# Designing a minibinder for GroES

Our target is the co-chaperonin GroES: MTTTSSKVAIKPLEDRIVVQPLDAEQTTASGLVIPDTAKEKPQEGVVLAVGPGRFEDGNRLPLDVSVGDVVLYSKYGGTEVKYNGEEYLVLSARDVLAIVEK

Our starting binder is: SRKLMLALFRLKGRLRAALFEDGVFLAVFLLEGSLEEYIEEIRKQVRENVKNFSEEGFKELKRFVERFAREKGARYSRKYIYYNN

Predicted starting complex, target first:
Amino acid sequence: MTTTSSKVAIKPLEDRIVVQPLDAEQTTASGLVIPDTAKEKPQEGVVLAVGPGRFEDGNRLPLDVSVGDVVLYSKYGGTEVKYNGEEYLVLSARDVLAIVEK
Amino acid sequence: SRKLMLALFRLKGRLRAALFEDGVFLAVFLLEGSLEEYIEEIRKQVRENVKNFSEEGFKELKRFVERFAREKGARYSRKYIYYNN
Repeated sequence: MTTTSSKVAIKPLEDRIVVQPLDAEQTTASGLVIPDTAKEKPQEGVVLAVGPGRFEDGNRLPLDVSVGDVVLYSKYGGTEVKYNGEEYLVLSARDVLAIVEK
Repeated sequence: SRKLMLALFRLKGRLRAALFEDGVFLAVFLLEGSLEEYIEEIRKQVRENVKNFSEEGFKELKRFVERFAREKGARYSRKYIYYNN
């Protein structure tokens, strides 16, 4: 069964972004299995939507993140949202640690 | 010109695709059936949401999806296809 999410429009507000997690790397470059303790590192997520940025002191502060980026994020800061059968994670800018260079 | 981006990734061992046009999210797909059905659904969404997308461009997307699916260790990849209105 193919599950399709046609035109999901979750538009994050302020400095929020919508991501879906990316599976963690399971092996080293040599093919060894990565232990479960290594899975406690920050998570990687694919950015699906980006908010307009926080409004502060009369200025819009846009985010440096673009859709399609992979970000490293703190899993403790996000809010899980289920919408139309799909699960999303909504983060704020402070939960985003880095953009992963591809 | 306009650009279509397809981002492929794995989540919980399952293949997912996210489709964008000029930075606008259009759809996300989860593969739970055959790869052929998955590619057909992507084709359907492109046809419904993207004007003047070429058959040549769709063939590029198909090859990209097939390649990614065969590379079992691949975690993430994205493909941009530029097209004329």

Every structure and binding outcome here is a computational prediction, and none comes from an assay.

## M5Y

We begin with M5Y, which is predicted to weaken binding sharply. M5, in the binder's first strand, only grazes target V67 and G68, yet with tyrosine the complex cannot be modelled reliably. Perhaps a rigid ring fits poorly where a flexible chain did. The starting binder remains our working design.

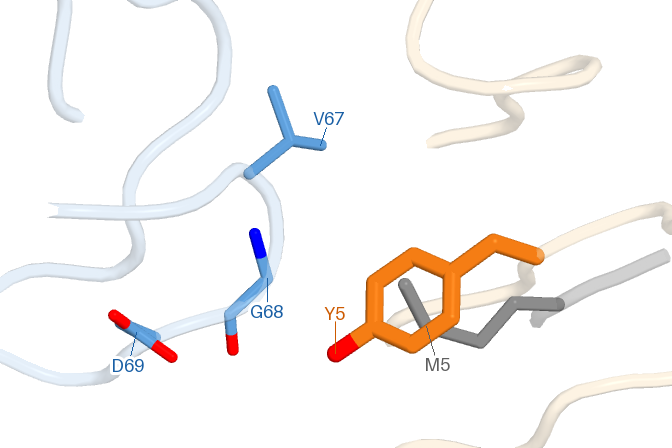
M5Y near target V67, G68 and D69, with the old side chain gray, the new one orange and target residues blue. Throughout, dashed lines are the polar contacts of just the one model drawn; some don't hold up in repeat predictions, and the text doesn't count them.

## R10E

With R10E, predicted affinity is much lower. Binder R10 rests against target D23, and their backbones share a hydrogen bond. Glutamate leaves the binding geometry uncertain, plausibly because it puts a negative charge beside an aspartate. We keep arginine.

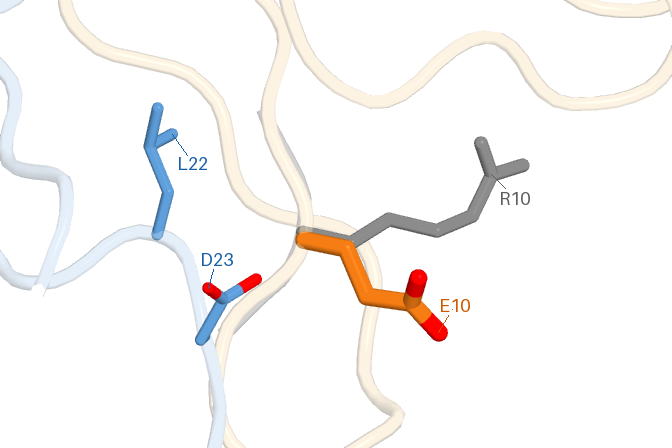
R10E beside target L22 and D23.

## A18M and F25H

Together, A18M and F25H leave predicted affinity about the same. In the binder's second strand, M18 packs against target L48, which alanine hardly reached. In the third, H25 gives up L48, keeps V8, and adds K7 and a hydrogen bond to the V8 backbone. Elsewhere, binder R10 loses its backbone bond, and L11 and V28 lose packing. Gains and losses may cancel, and we adopt neither substitution.

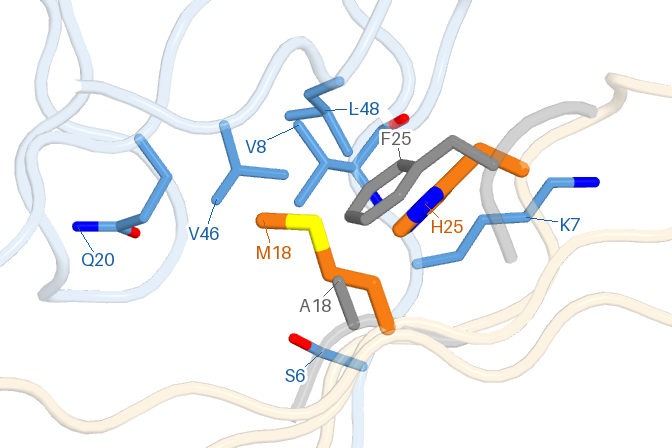
A18M and F25H among target K7, V8, Q20, V46 and L48.

## Y76R

The next candidate, Y76R, is predicted to bind far worse. From the binder's fourth strand, Y76 lies against target L22, V46 and V70 and hydrogen-bonds to the G68 backbone. Arginine yields no dependable placement. A charged chain is probably a poor replacement for a ring on this nonpolar patch, so tyrosine stays.

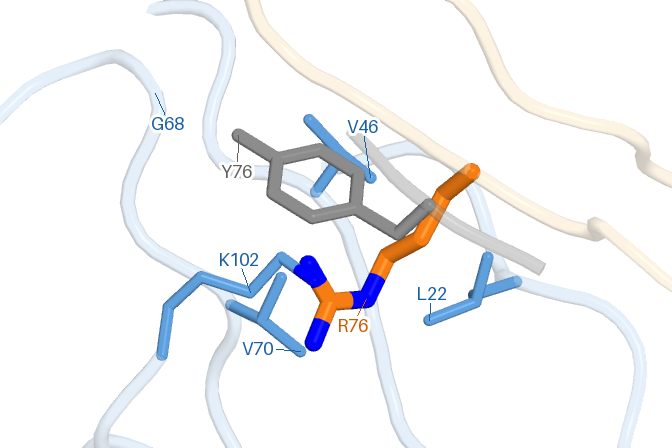
Y76R, overlaid on the earlier design's pose, with target L22, V46, G68 and V70.

## M5V and L11V

When we combine M5V and L11V, the modelled interface deteriorates. Binder L11 had packed against target P21, while M5 skimmed V67 and G68; now the arrangement is uncertain. Valine shortens both side chains and may leave them out of reach, but we cannot tell which substitution matters. Both are dropped.

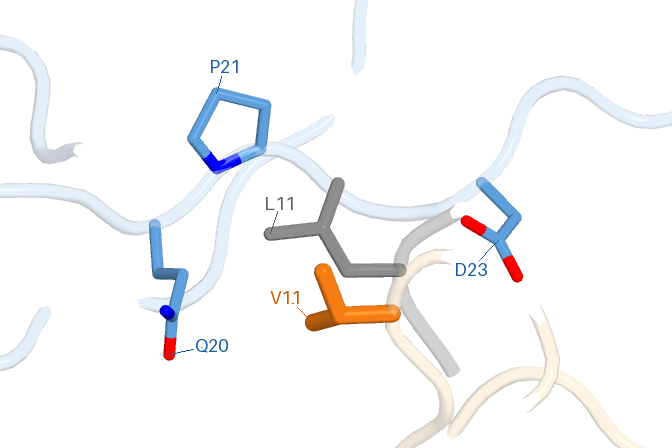
L11V near target Q20, P21 and D23.

## G23M

G23M is predicted to weaken binding greatly. This glycine sits in a binder loop at the fringe of target V67, and the methionine version finds no convincing fit. The loop may need glycine's backbone freedom, or lack room for a side chain. We leave it alone.

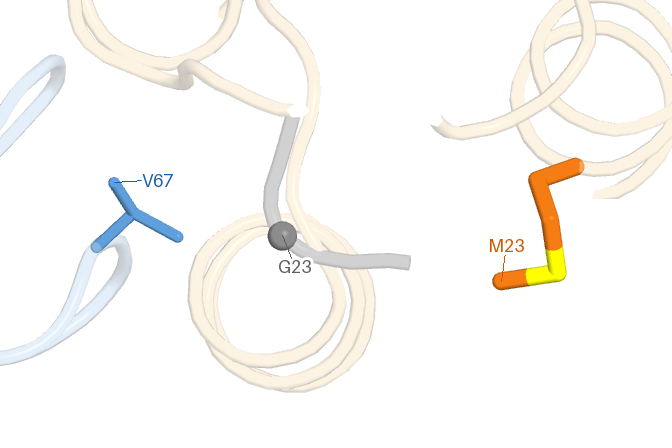
G23M, superimposed on the earlier design's pose, beside target V67.

## L11M

With L11M, predicted affinity is much higher. Leucine at this first-strand position of the binder packs against target P21; methionine keeps that contact and adds Q20. Its longer, unbranched chain probably follows the surface more closely. This candidate becomes the working design.

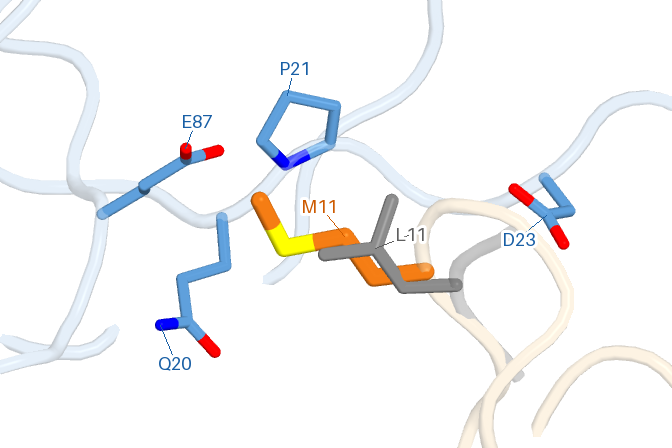
L11M with target Q20, P21, D23 and E87.

## F25Y

F25Y is predicted to bind worse. In the working design, binder F25 lies against target A9 and L48. Tyrosine keeps L48, exchanges A9 for V8 and hydrogen-bonds to the V8 backbone. That bond apparently does not repay the cost of accommodating a polar group here, and we retain phenylalanine.

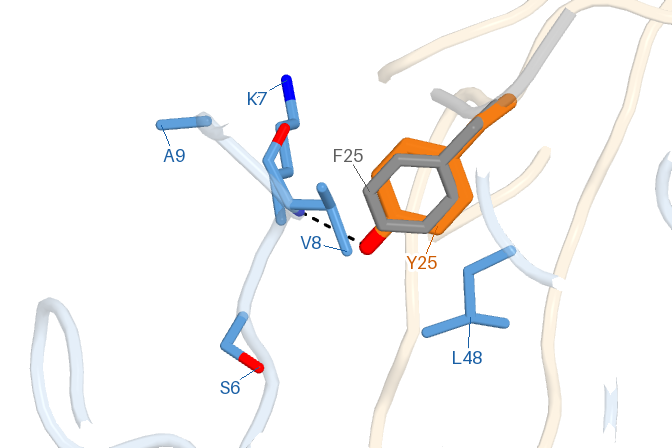
F25Y alongside target V8, A9 and L48.

## F9L and E48Y

Pair F9L with E48Y, and the modelled interface deteriorates badly. F9, in the binder's first strand, covers target Q20, L22 and V46, whereas E48, in its helix, just brushes target K7. The candidate has no trustworthy bound structure. Losing the ring seems the likelier cause, though this pair cannot establish that. Neither substitution is kept.

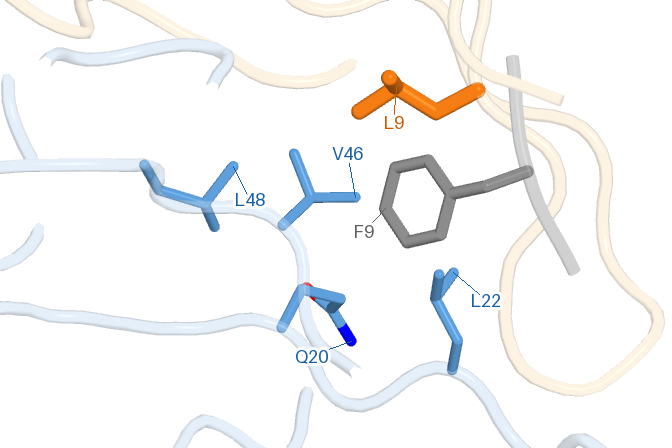
F9L facing target Q20, L22, V46 and L48.

## F20Y

For F20Y, predicted affinity is far lower. F20 extends from the binder's second strand onto target L48 and V67, and with tyrosine its position becomes unclear. The only addition is a hydroxyl at the ring's tip, which may point somewhere it cannot be satisfied. The working design is unchanged.

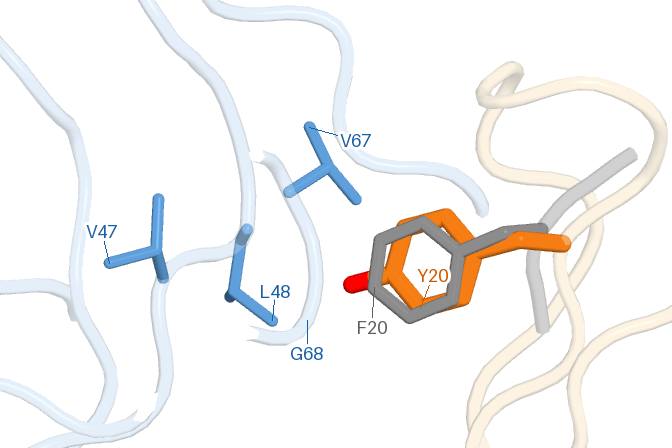
F20Y near target V47, L48, V67 and G68.

## F9H and R78Y

The combination of F9H and R78Y is predicted to bind much worse. It puts a smaller, polar ring where binder F9 meets target Q20, L22 and V46, and replaces the fourth-strand arginine that hydrogen-bonds to the target's G68 backbone. No reliable complex emerges. Either substitution could be responsible, and we discard both.

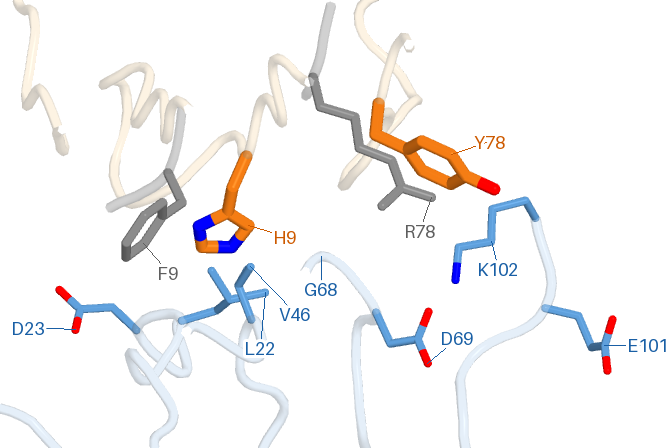
F9H and R78Y with target L22, D23, V46, G68 and D69.

## F9L

On its own, F9L is predicted to weaken binding severely. Again we cannot place the binder with confidence, so this substitution suffices for a large loss without E48Y. Leucine is hydrophobic too, which suggests that target Q20, L22 and V46 favor the broad, flat shape of binder F9. We keep the ring.

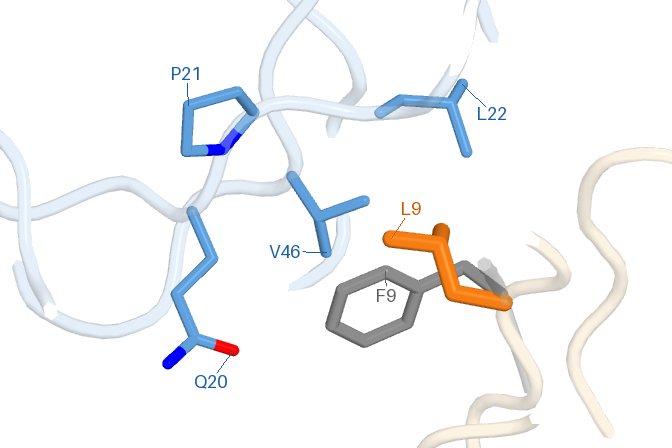
F9L, laid over the earlier design's pose, with target Q20, P21, L22 and V46.

## F20W and E48Q

With F20W and E48Q, the modelled interface improves. Binder W20 keeps phenylalanine's contacts with target L48 and V67, adds G68, and hydrogen-bonds to the L48 backbone. Binder Q48 makes no lasting contact, where glutamate had grazed target K7, and binder V28 now reaches target Q20.

Tryptophan carries its hydrogen-bond donor on the side of the ring system, which may suit this site better than tyrosine's hydroxyl at the tip. Still, the substitutions come together, so we cannot credit either alone. Both enter the working design.

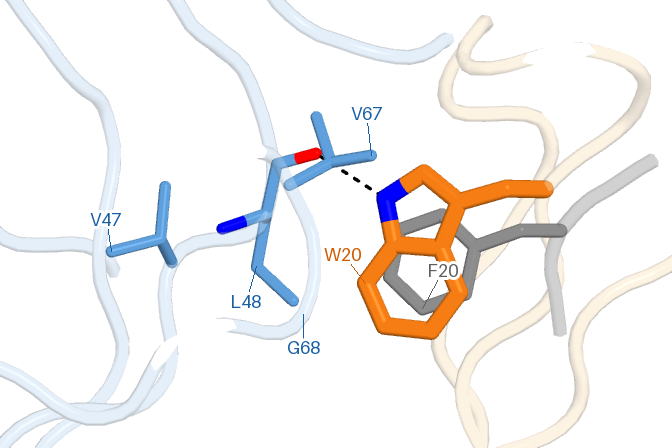
F20W against target V47, L48, V67 and G68.

## F29W

F29W makes no appreciable difference to predicted binding. In the binder's third strand, F29 only skirts target T4 and S5, and tryptophan is similarly marginal at E86. Although binder F25 gains target Y88, the larger ring seems to find little to hold. We stay with F29.

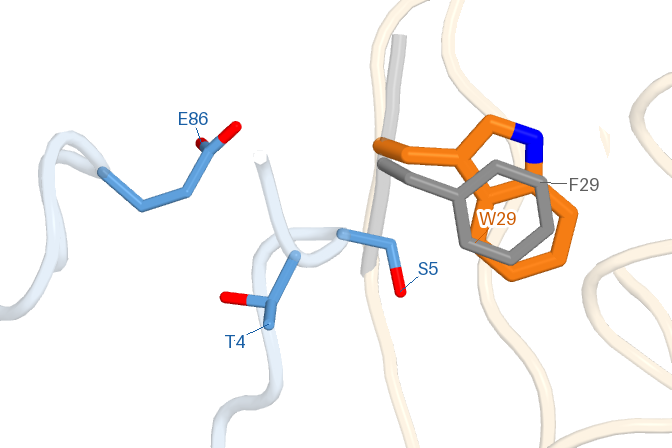
F29W near target T4, S5 and E86.

## V28T

V28T is predicted to strengthen binding. Valine in the binder's third strand packs against target Q20, E86 and Y88. Threonine, nearly the same shape, preserves all of that and hydrogen-bonds to Q20. Binder R16 also gains packing and a hydrogen bond with Q20, and F25 reaches Y88. The likely benefit is a polar partner for the glutamine at no cost in fit. We carry T28 into the working design.

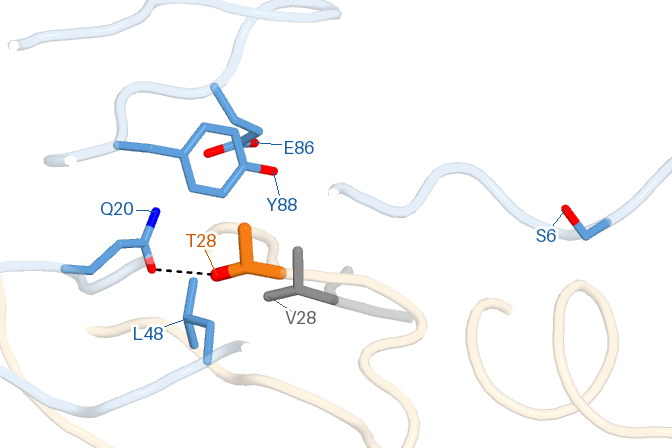
V28T among target Q20, E86 and Y88.

## F9V

With F9V, predicted affinity is markedly lower. Of the target residues under binder F9, valine holds only L22, losing Q20 and V46. Binder R10 lets go of target D23, and M11 loses Q20 while picking up D23. The short side chain appears to unsettle the neighboring stretch of strand, so we pass on it.

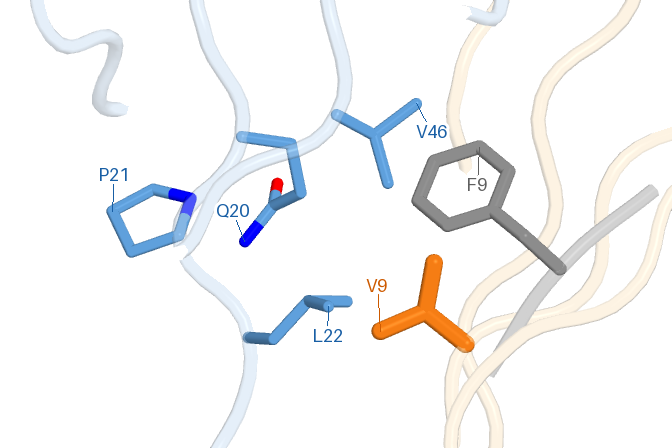
F9V opposite target Q20, P21, L22 and V46.

## F9M

F9M is predicted to bind worse. Methionine does reach target Q20, L22 and V46, as phenylalanine does. However, binder R10 again loses D23, including the backbone bond, and M11 loses P21. Reach alone seems insufficient: the rigid ring may also hold the strand in position. F9 stays.

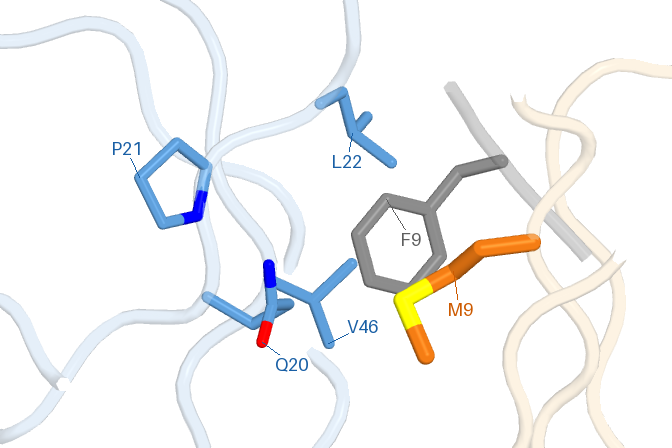
F9M with target Q20, P21, L22 and V46.

## F25H

With F25H alone, the modelled interface deteriorates. Binder F25 spans target A9, L48 and Y88, but histidine retains only L48. Binder R16 also loses Q20, and T28 loses Y88. A smaller, polar ring probably covers this patch less well. The earlier neutral outcome included A18M and a different background, so it did not show that histidine was harmless. We keep F25.

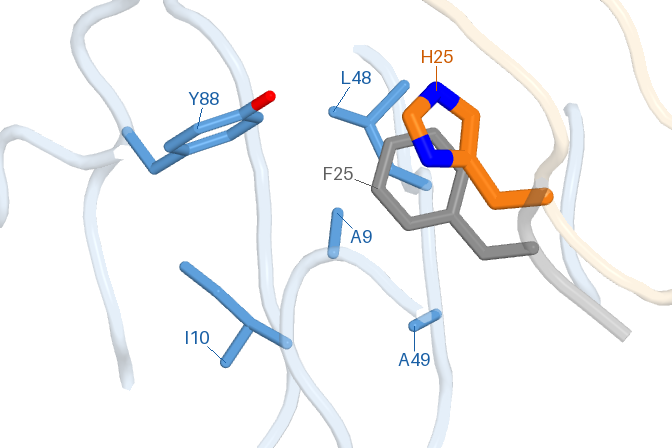
F25H near target A9, I10, L48 and Y88.

## T28N

T28N is predicted to weaken binding. Asparagine at this binder position still hydrogen-bonds to target Q20, but threonine's packing against Q20, E86 and Y88 disappears. The bond seems to pay off when a compact, branched shape comes with it. We retain threonine.

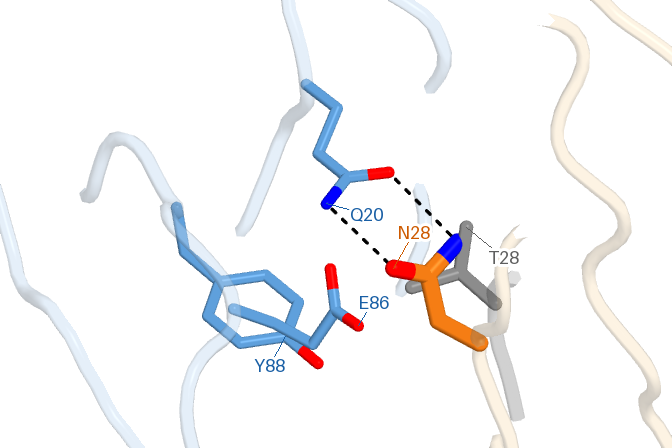
T28N beside target Q20, E86 and Y88.

## The resulting design

The best design carries L11M, F20W, V28T and E48Q. It is predicted to bind far better than the starting binder, and its interface is modelled with confidence.

Its sequence is: SRKLMLALFRMKGRLRAALWEDGVFLATFLLEGSLEEYIEEIRKQVRQNVKNFSEEGFKELKRFVERFAREKGARYSRKYIYYNN

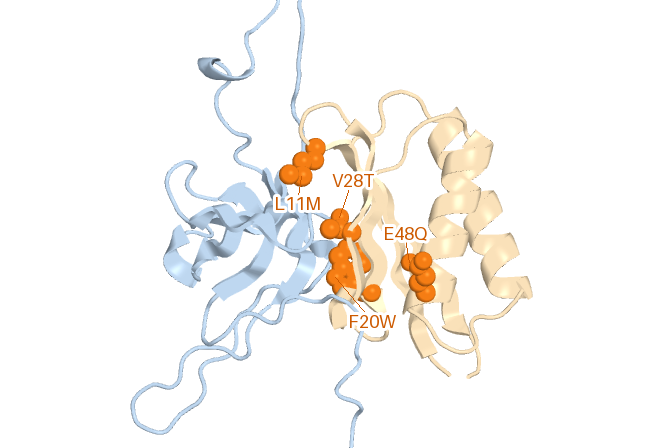
The whole final complex, with the target pale blue, the binder pale orange and side chains that differ from the start as orange spheres.

## What GroES wants from a binder

The predictions favor aromatic rings on the target's nonpolar patches. That means binder F9 over Q20, L22 and V46; Y76 over L22, V46 and V70; and F25 over A9, L48 and Y88. Binder W20 covers L48, V67 and G68 and bonds to the target backbone, although its benefit is seen only together with E48Q.

Around target Q20, the models favor a long, flexible methionine at binder position 11 and a compact hydrogen-bonding threonine at 28. Polar contacts complete the modelled interface: binder R10, K12 and G13 hydrogen-bond to target D23, while binder K12, R16 and R75 form salt bridges with target E87, E86 and E44, respectively.

On the binder, the predictions argue against replacing F9 with an aliphatic chain, putting an acid at 10 or arginine at 76, and using tyrosine at 5 or 20. They also disfavor a more polar ring at 25 and methionine in place of G23. Above all, they favor new hydrogen bonds that leave the existing packing intact.